The target is the Actinomycetes UPF0336 protein C6W10_24770.

Target sequence: MSLDPSFVGRSYPPTPPYQVGREKIREFATAIGAVDPAHHDPDAARALGHADVVAPPTFPFTITMAASRQIVEDPELGVDYSRVVHGDQRFRYTRPVIAGDELVCVNTVEEILNRGAHSFMTTRTEVSTTAGEPVVTVWTKLVVRGEG

Starting minibinder: MKILSLEEAFKHDLIAAKFTEEQADELFDLIDDLRKKGKSKEEIADAVVKAYEDFAKEQGYSGGYVYNPEDPKIAYPENPSFLLRFAFLAYH

A model of the two together, with the target as the first chain:
Amino acid sequence: MSLDPSFVGRSYPPTPPYQVGREKIREFATAIGAVDPAHHDPDAARALGHADVVAPPTFPFTITMAASRQIVEDPELGVDYSRVVHGDQRFRYTRPVIAGDELVCVNTVEEILNRGAHSFMTTRTEVSTTAGEPVVTVWTKLVVRGEG
Amino acid sequence: MKILSLEEAFKHDLIAAKFTEEQADELFDLIDDLRKKGKSKEEIADAVVKAYEDFAKEQGYSGGYVYNPEDPKIAYPENPSFLLRFAFLAYH
């Protein structure tokens, strides 16, 4: 079963705020091998002009992946979770994510391409602070296997 | 020579040529097979990441994370395999 292309352009309600934890950033940085002191030591980050440790550039994925459940759980879209894999992600920053940020995600279905038994969906997640300051935009490609 | 906006380039690059229908079938069949064999979610995730990396190389696709230090509107992946694995575990 293919995805309905009329969902292109659909936006979802903002997610509940997520507070970016210093230790979460450190754990992520360690897991991906990002050794820059700015990701680990707040004094190093402050020396570069940031309020606290800086998240590695791919860190927002941990936030936006959770937020993307709004789309894949939409019963009108009808996605079967067991048939979803992540294909690709891209990031565009206005500024880095910093520990202490309180972030909100707004998801939009940007594109759906149905090809044979598979659907390729691109979502756009706009991440901003609770005060409305834009931080990062994340595009995610999902591959959804249809039942036929 | 026309330079596309970041969003235009990103959109074109993501969709048209990165997986074939056959590669998508192979990926999902792999997942089904390993699940039937009783493999852990972590073992399946590792296999999926490997398959994705092999498909990307065959298609000439360098990965999905771009951050250009000279243009902060574009992000590069630091560890795309980790993110693919994380994504699989989050969905399954």

All structures and binding effects here are model predictions, and experiments might show something different.

The first mutant changes G to Y at position 64, in a binder loop where the glycine has no lasting contact with the target. For this mutation, predicted binding is much higher than for the starting design. The tyrosine makes no lasting contact either, but the binder shifts, bringing its L6 against target D36, H39 and P57 while its A24, Y67 and A75 lose contacts. The effect may be indirect, perhaps because replacing a flexible glycine restricts the loop. This mutant becomes the parent, the design on which further mutations are made.

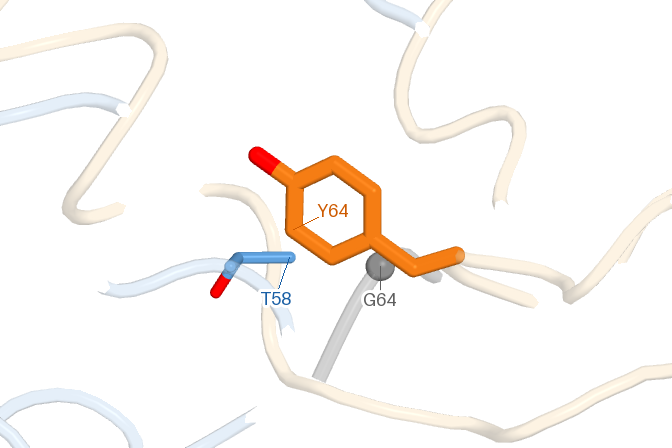
G to Y at position 64 near target T58, with the old binder overlaid on the new pose, the old residue gray, the new orange and the target blue. Each close-up shows one of several predicted models, with close polar atoms joined by dashes; a bond that most other predictions lack is treated as absent in the text.

The next mutant changes Y to V at position 91, in binder helix 4, where the tyrosine rests against target M65, Y81, V84 and L142. Should the binder carry this mutation, its affinity is expected to fall sharply. Valine reaches only target Y81, and the binder shifts. A short, branched side chain probably cannot fill this hydrophobic patch.

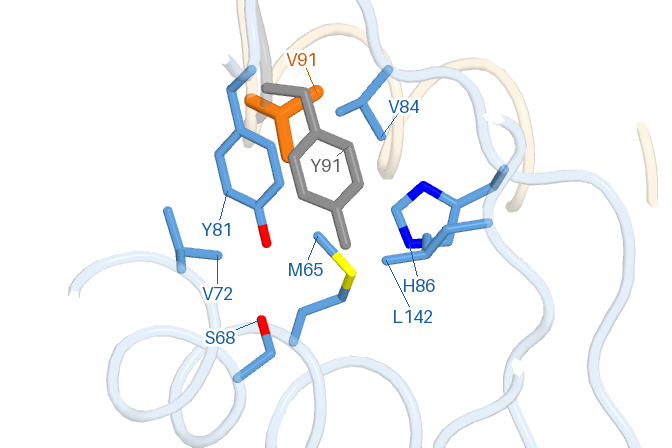
Y to V at position 91, with target M65, Y81, V84 and L142.

Also in helix 4, L to E at position 84 is paired with A to K at position 87. The leucine grazes target H86, and the alanine sits against target F61 and H86. Modelled binding by this mutant trails far behind that of the parent. No reliable bound arrangement emerges. Burying charges on a largely nonpolar face is a plausible cause, though either mutation could be responsible.

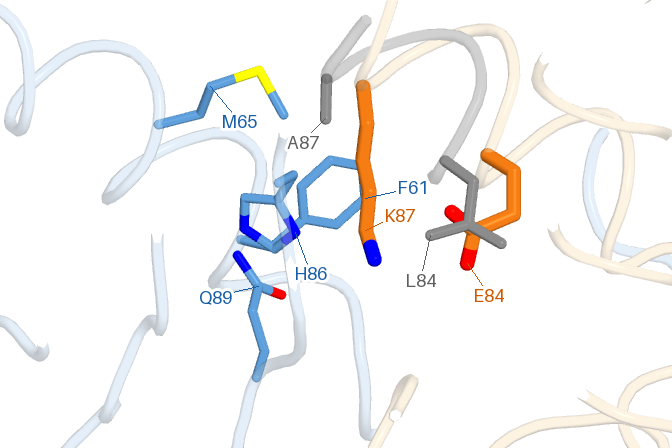
L to E at position 84 and A to K at position 87, with target F61, M65, H86 and Q89.

Another mutant combines Y to I at position 91 with H to M at position 92. The tyrosine occupies the patch around target M65, while the histidine, just past the helix, touches target S82 and hydrogen bonds to the backbone of V84. These mutations leave the binder's predicted hold on the target much looser than the parent's. The mutant cannot be placed with confidence. Isoleucine may share valine's shortcomings, and methionine cannot donate a side-chain hydrogen bond as histidine can.

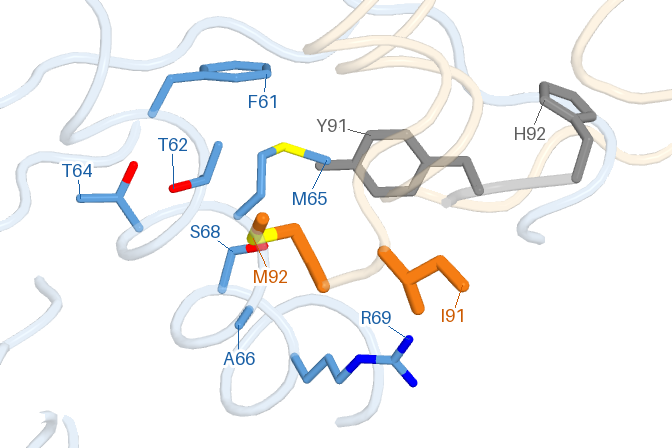
Y to I at position 91 and H to M at position 92, overlaid on the parent's pose near target F61, M65, S68 and R69.

A to F at position 17 comes with A to F at position 87. Binder A17, in strand 2, forms a backbone hydrogen bond with target Q89, and binder A87 meets target F61 and H86. For this pair, computed binding is about steady, so the parent is kept. The new F17 lies against target H86, D88 and Q89, while F87 extends to target M65, V85 and L142. Binder Y91 gains a hydrogen bond to target S68 but loses L142, so gains and losses may cancel.

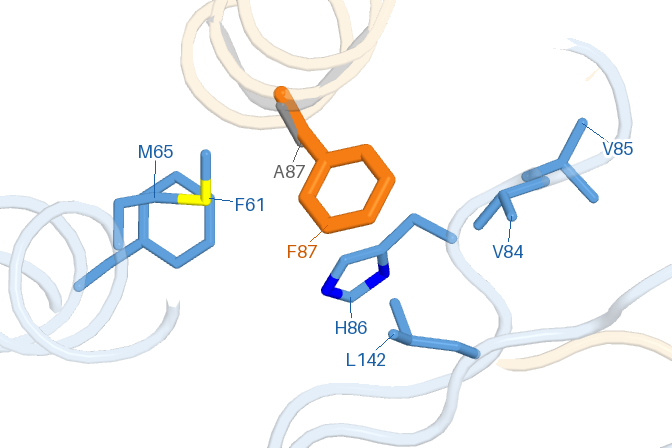
A to F at position 87, with target F61, M65, V85, H86 and L142.

The next mutant has L to F at position 6 and F to R at position 82. The leucine, in helix 1, touches target D36, H39 and P57, and the phenylalanine, in helix 4, touches target F28, A31 and I32. Should the binder carry both, its predicted affinity will fall. Binder F6 spreads to target A38, L48 and V54 but leaves P57. Binder R82 retains only target A31, hydrogen bonding to its backbone. Losing an aromatic ring from that nonpolar site may be the main cost, though neither mutation is tested alone.

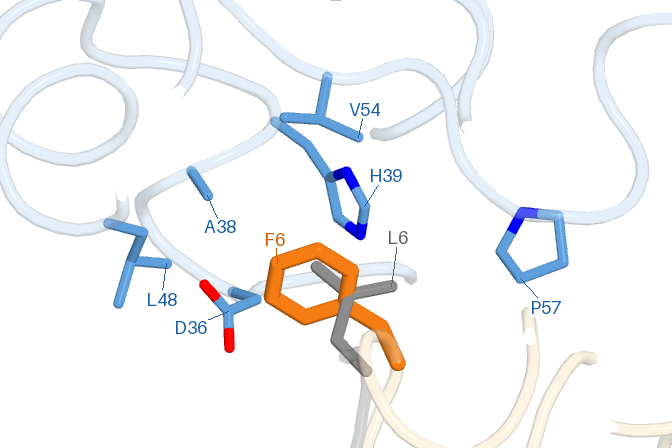
L to F at position 6, with target D36, A38, H39, L48, V54 and P57.

L to M at position 14 is joined by I to A at position 31. The leucine, in strand 2, contacts target P57 and F91 and pairs with the F91 backbone. The isoleucine, in helix 2, just brushes target V85. Predicted binding by this mutant falls far short of the parent's. There is no dependable pose to explain why, though trimming the isoleucine could loosen the binder's own core, and flexible methionine could seat the strand less well.

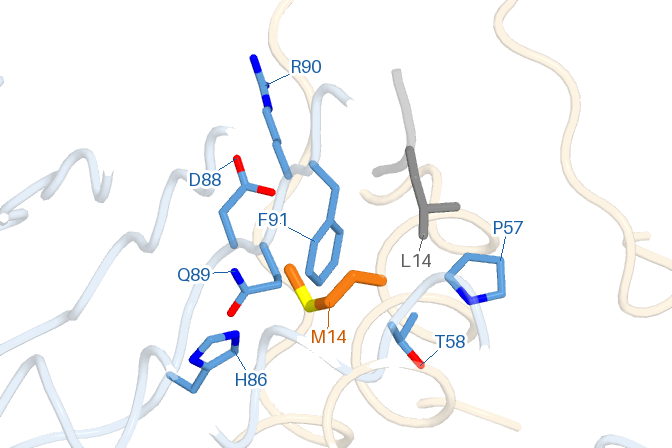
L to M at position 14, overlaid on the parent's pose near target P57, R90 and F91.

A to F at position 17 now appears with A to P at position 24. Binder A17 pairs with the backbone of target Q89, and A24, in helix 2, only skims target V143. The pair leaves the modelled hold on the target tighter than the parent's. Binder F17 covers target H86 and Q89, and P24 settles against target F120 and V143, although binder D29 loses its salt bridge to target R145. Added packing at either site could account for the gain. Both mutations are carried forward in the new parent.

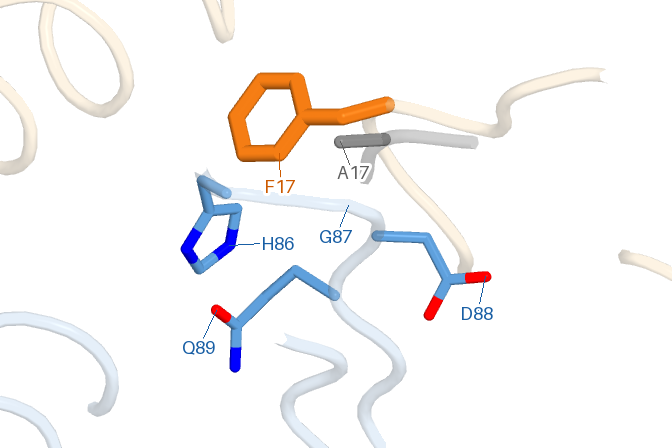
A to F at position 17, with target H86, G87, D88 and Q89.

In the loops flanking strand 2, the next mutations are D to E at position 13 and F to I at position 19. The aspartate forms a salt bridge with target R92, and the phenylalanine lies on target H86, G87 and V143. For these mutations, predicted binding is higher. The longer E13 bridges to target R90 instead, and I19 touches target G87 and makes a backbone hydrogen bond with it. Together they may align the binder's strand better with the target's. This mutant becomes the parent.

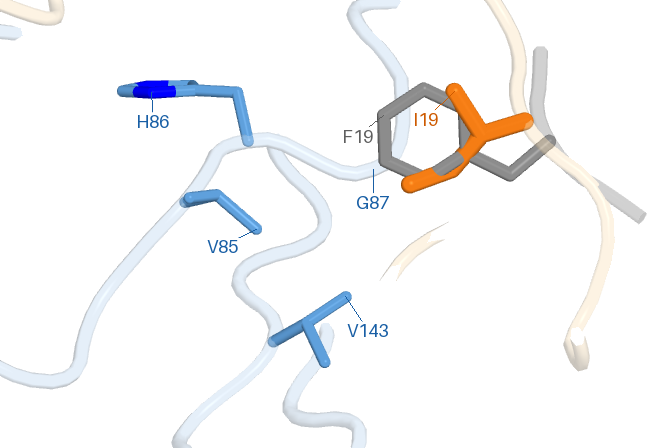
F to I at position 19, with target V85, H86, G87 and V143.

F to R at position 17 replaces a ring that, in this parent, lies across target H86, D88 and Q89. Should the binder carry this mutation, its computed affinity will drop steeply. Arginine finds no stable partner, not even the acidic D88, and the binder moves, its L6 losing target D36, H39 and P57. The flat ring appears to help keep strand 2 in place in a way a flexible, charged chain does not.

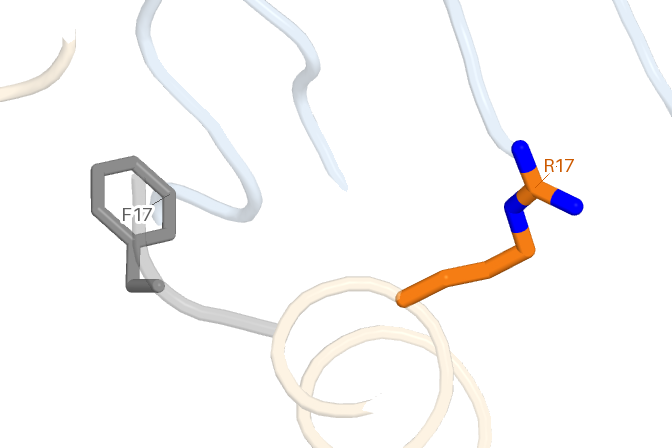
F to R at position 17, with the parent overlaid on the new pose and no target residue near enough to draw.

F to Y at position 10 is combined with F to A at position 17. Binder F10, in helix 1, nestles among target V54, P57, Y93 and P96, while F17 covers target H86, D88 and Q89. Binding by this mutant is predicted to lag far behind the parent's. The pose changes, and neither new residue keeps a regular contact. The added hydroxyl may suit the nonpolar site poorly, but removing the ring at position 17 could be enough by itself.

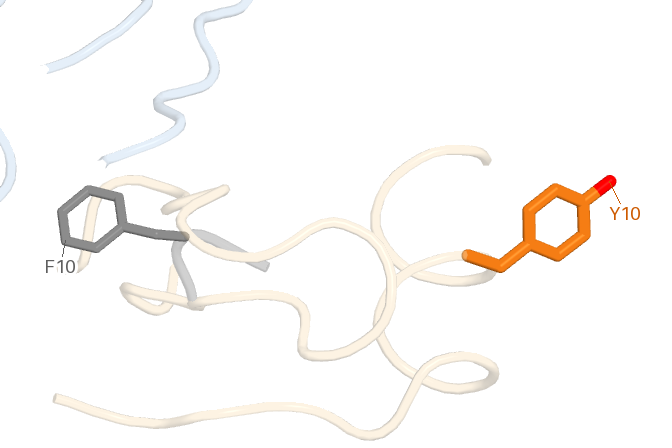
F to Y at position 10, with the parent overlaid on the new pose and no target residue near enough to draw.

The next mutant pairs F to A at position 17 with F to L at position 28. Binder F17 lies on target H86, D88 and Q89, and binder F28, in helix 2, meets target R83, V85, H118 and R145. The mutations leave the predicted grip on the target far looser than the parent's. The alanine only grazes the target strand, and the leucine loses target H118. Both smaller side chains probably bury less surface, though their shares of the loss cannot be separated.

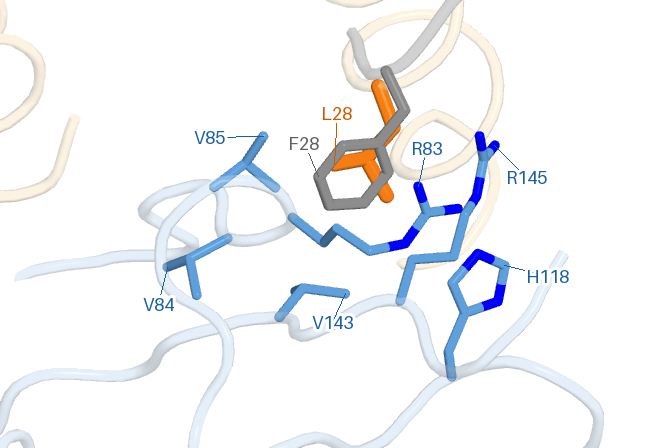
F to L at position 28, with target R83, V85, H118 and R145.

Within strand 2, L to A at position 14 accompanies F to N at position 17. The leucine pairs with the backbone of target F91, and the phenylalanine rests on target H86, D88 and Q89. For this combination, modelled binding is much lower. The binder repositions, with A14 making no lasting contact and N17 hydrogen bonding to target K141. Both new residues are poorer strand formers and offer less nonpolar surface, which may undo the pairing.

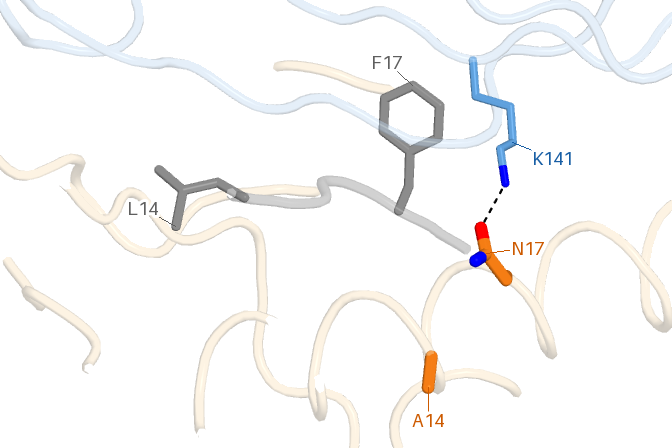
L to A at position 14 and F to N at position 17 near target K141, with the parent overlaid on the new pose.

P to F at position 24 comes with Y to W at position 91. The proline contacts target F120 and V143, and the tyrosine, in this parent, contacts target L142. Should the binder carry both, its affinity is expected to hold roughly steady. Binder F24 keeps the proline's partners and adds target G87, while W91 spans target M65, Y81, V84, H86 and L142. Both sites seem to accept large rings, but the added contacts bring no clear benefit, and the parent stays.

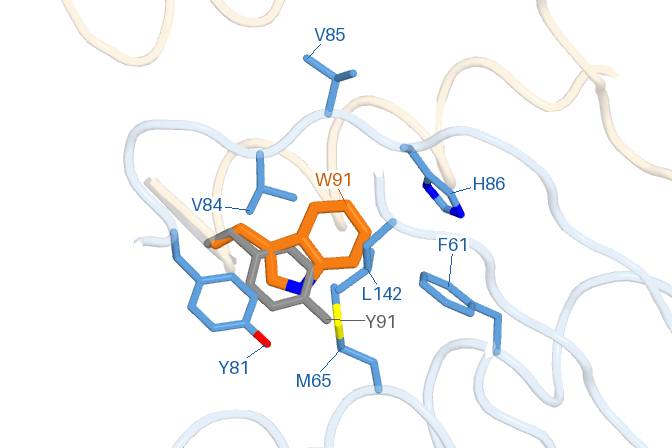
Y to W at position 91, with target M65, Y81, V84, H86 and L142.

Another mutant has K to H at position 18 and F to Q at position 28. The lysine, in a loop, lightly touches target G87 and D88, and the phenylalanine sits against target R83, V85, H118 and R145. Computed binding by this mutant trails that of the parent. Binder H18 remains peripheral, while Q28 still touches target V85 and hydrogen bonds to H118, R145 and the backbone of R83. Those bonds may not repay the loss of the ring and the cost of stripping water from an amide, though the histidine could also contribute.

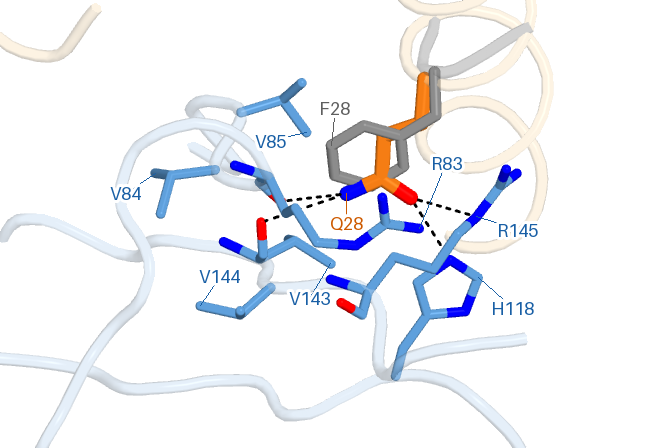
F to Q at position 28, with target R83, V85, H118 and R145.

I to F at position 15 alters a strand 2 residue that leans on target D88. The mutation leaves the predicted hold on the target about as it was. The ring lies on target R90 instead, and binder A16 and F17 gain contacts with target Q89, while binder Y91 loses target L142. The position seems to tolerate either bulky nonpolar residue, and the mutation is not kept.

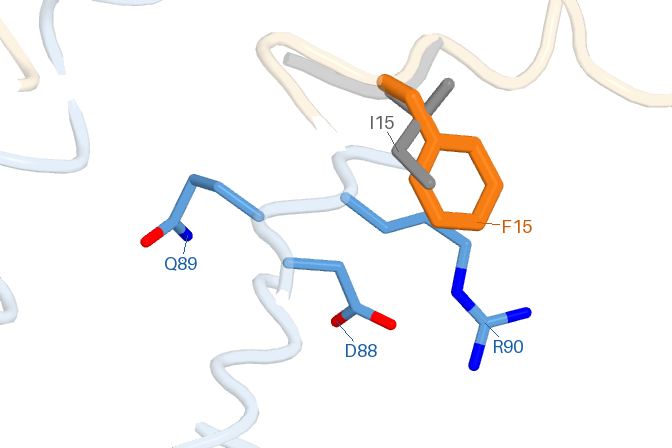
I to F at position 15, with target D88, Q89 and R90.

The best design overall is the current parent, predicted to bind far better than the start. It carries D to E at position 13, A to F at position 17, F to I at position 19, A to P at position 24 and G to Y at position 64.

Final sequence: MKILSLEEAFKHELIAFKITEEQPDELFDLIDDLRKKGKSKEEIADAVVKAYEDFAKEQGYSGYYVYNPEDPKIAYPENPSFLLRFAFLAYH

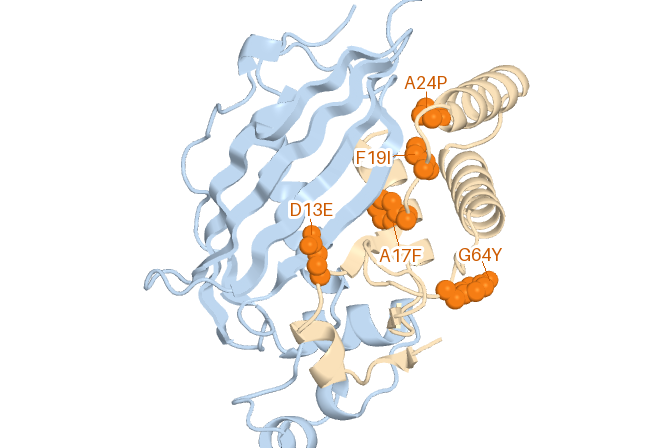
The final complex, with the target pale blue, the binder pale orange and the side chains that differ from the start as orange spheres.

The predictions favor a binder that pairs with the target's strand, through backbone hydrogen bonds from binder positions 14, 16 and 19 to target F91, Q89 and G87. In the final design, phenylalanine at position 17 appears to secure this pairing. Glutamate at 13 facing target R90, isoleucine at 19, and proline at 24 against target F120 and V143 are also favored, though each was tested only in combination. Tyrosine at 64 is strongly preferred to glycine despite making no lasting contact.

Around the strand, the predictions favor nonpolar packing. Binder position 91 suits a large aromatic residue near target L142. Paired mutations also suggest keeping binder F10 by target V54 and P57, binder F28 by target V85 and H118, and binder F82 by target F28 and I32, along with binder L14, I31 and H92. The predictions argue against shrinking the aromatic side chains, replacing them with polar ones, or placing charges on the contact face of helix 4, and they do not reward extra bulk merely because it touches more of the target.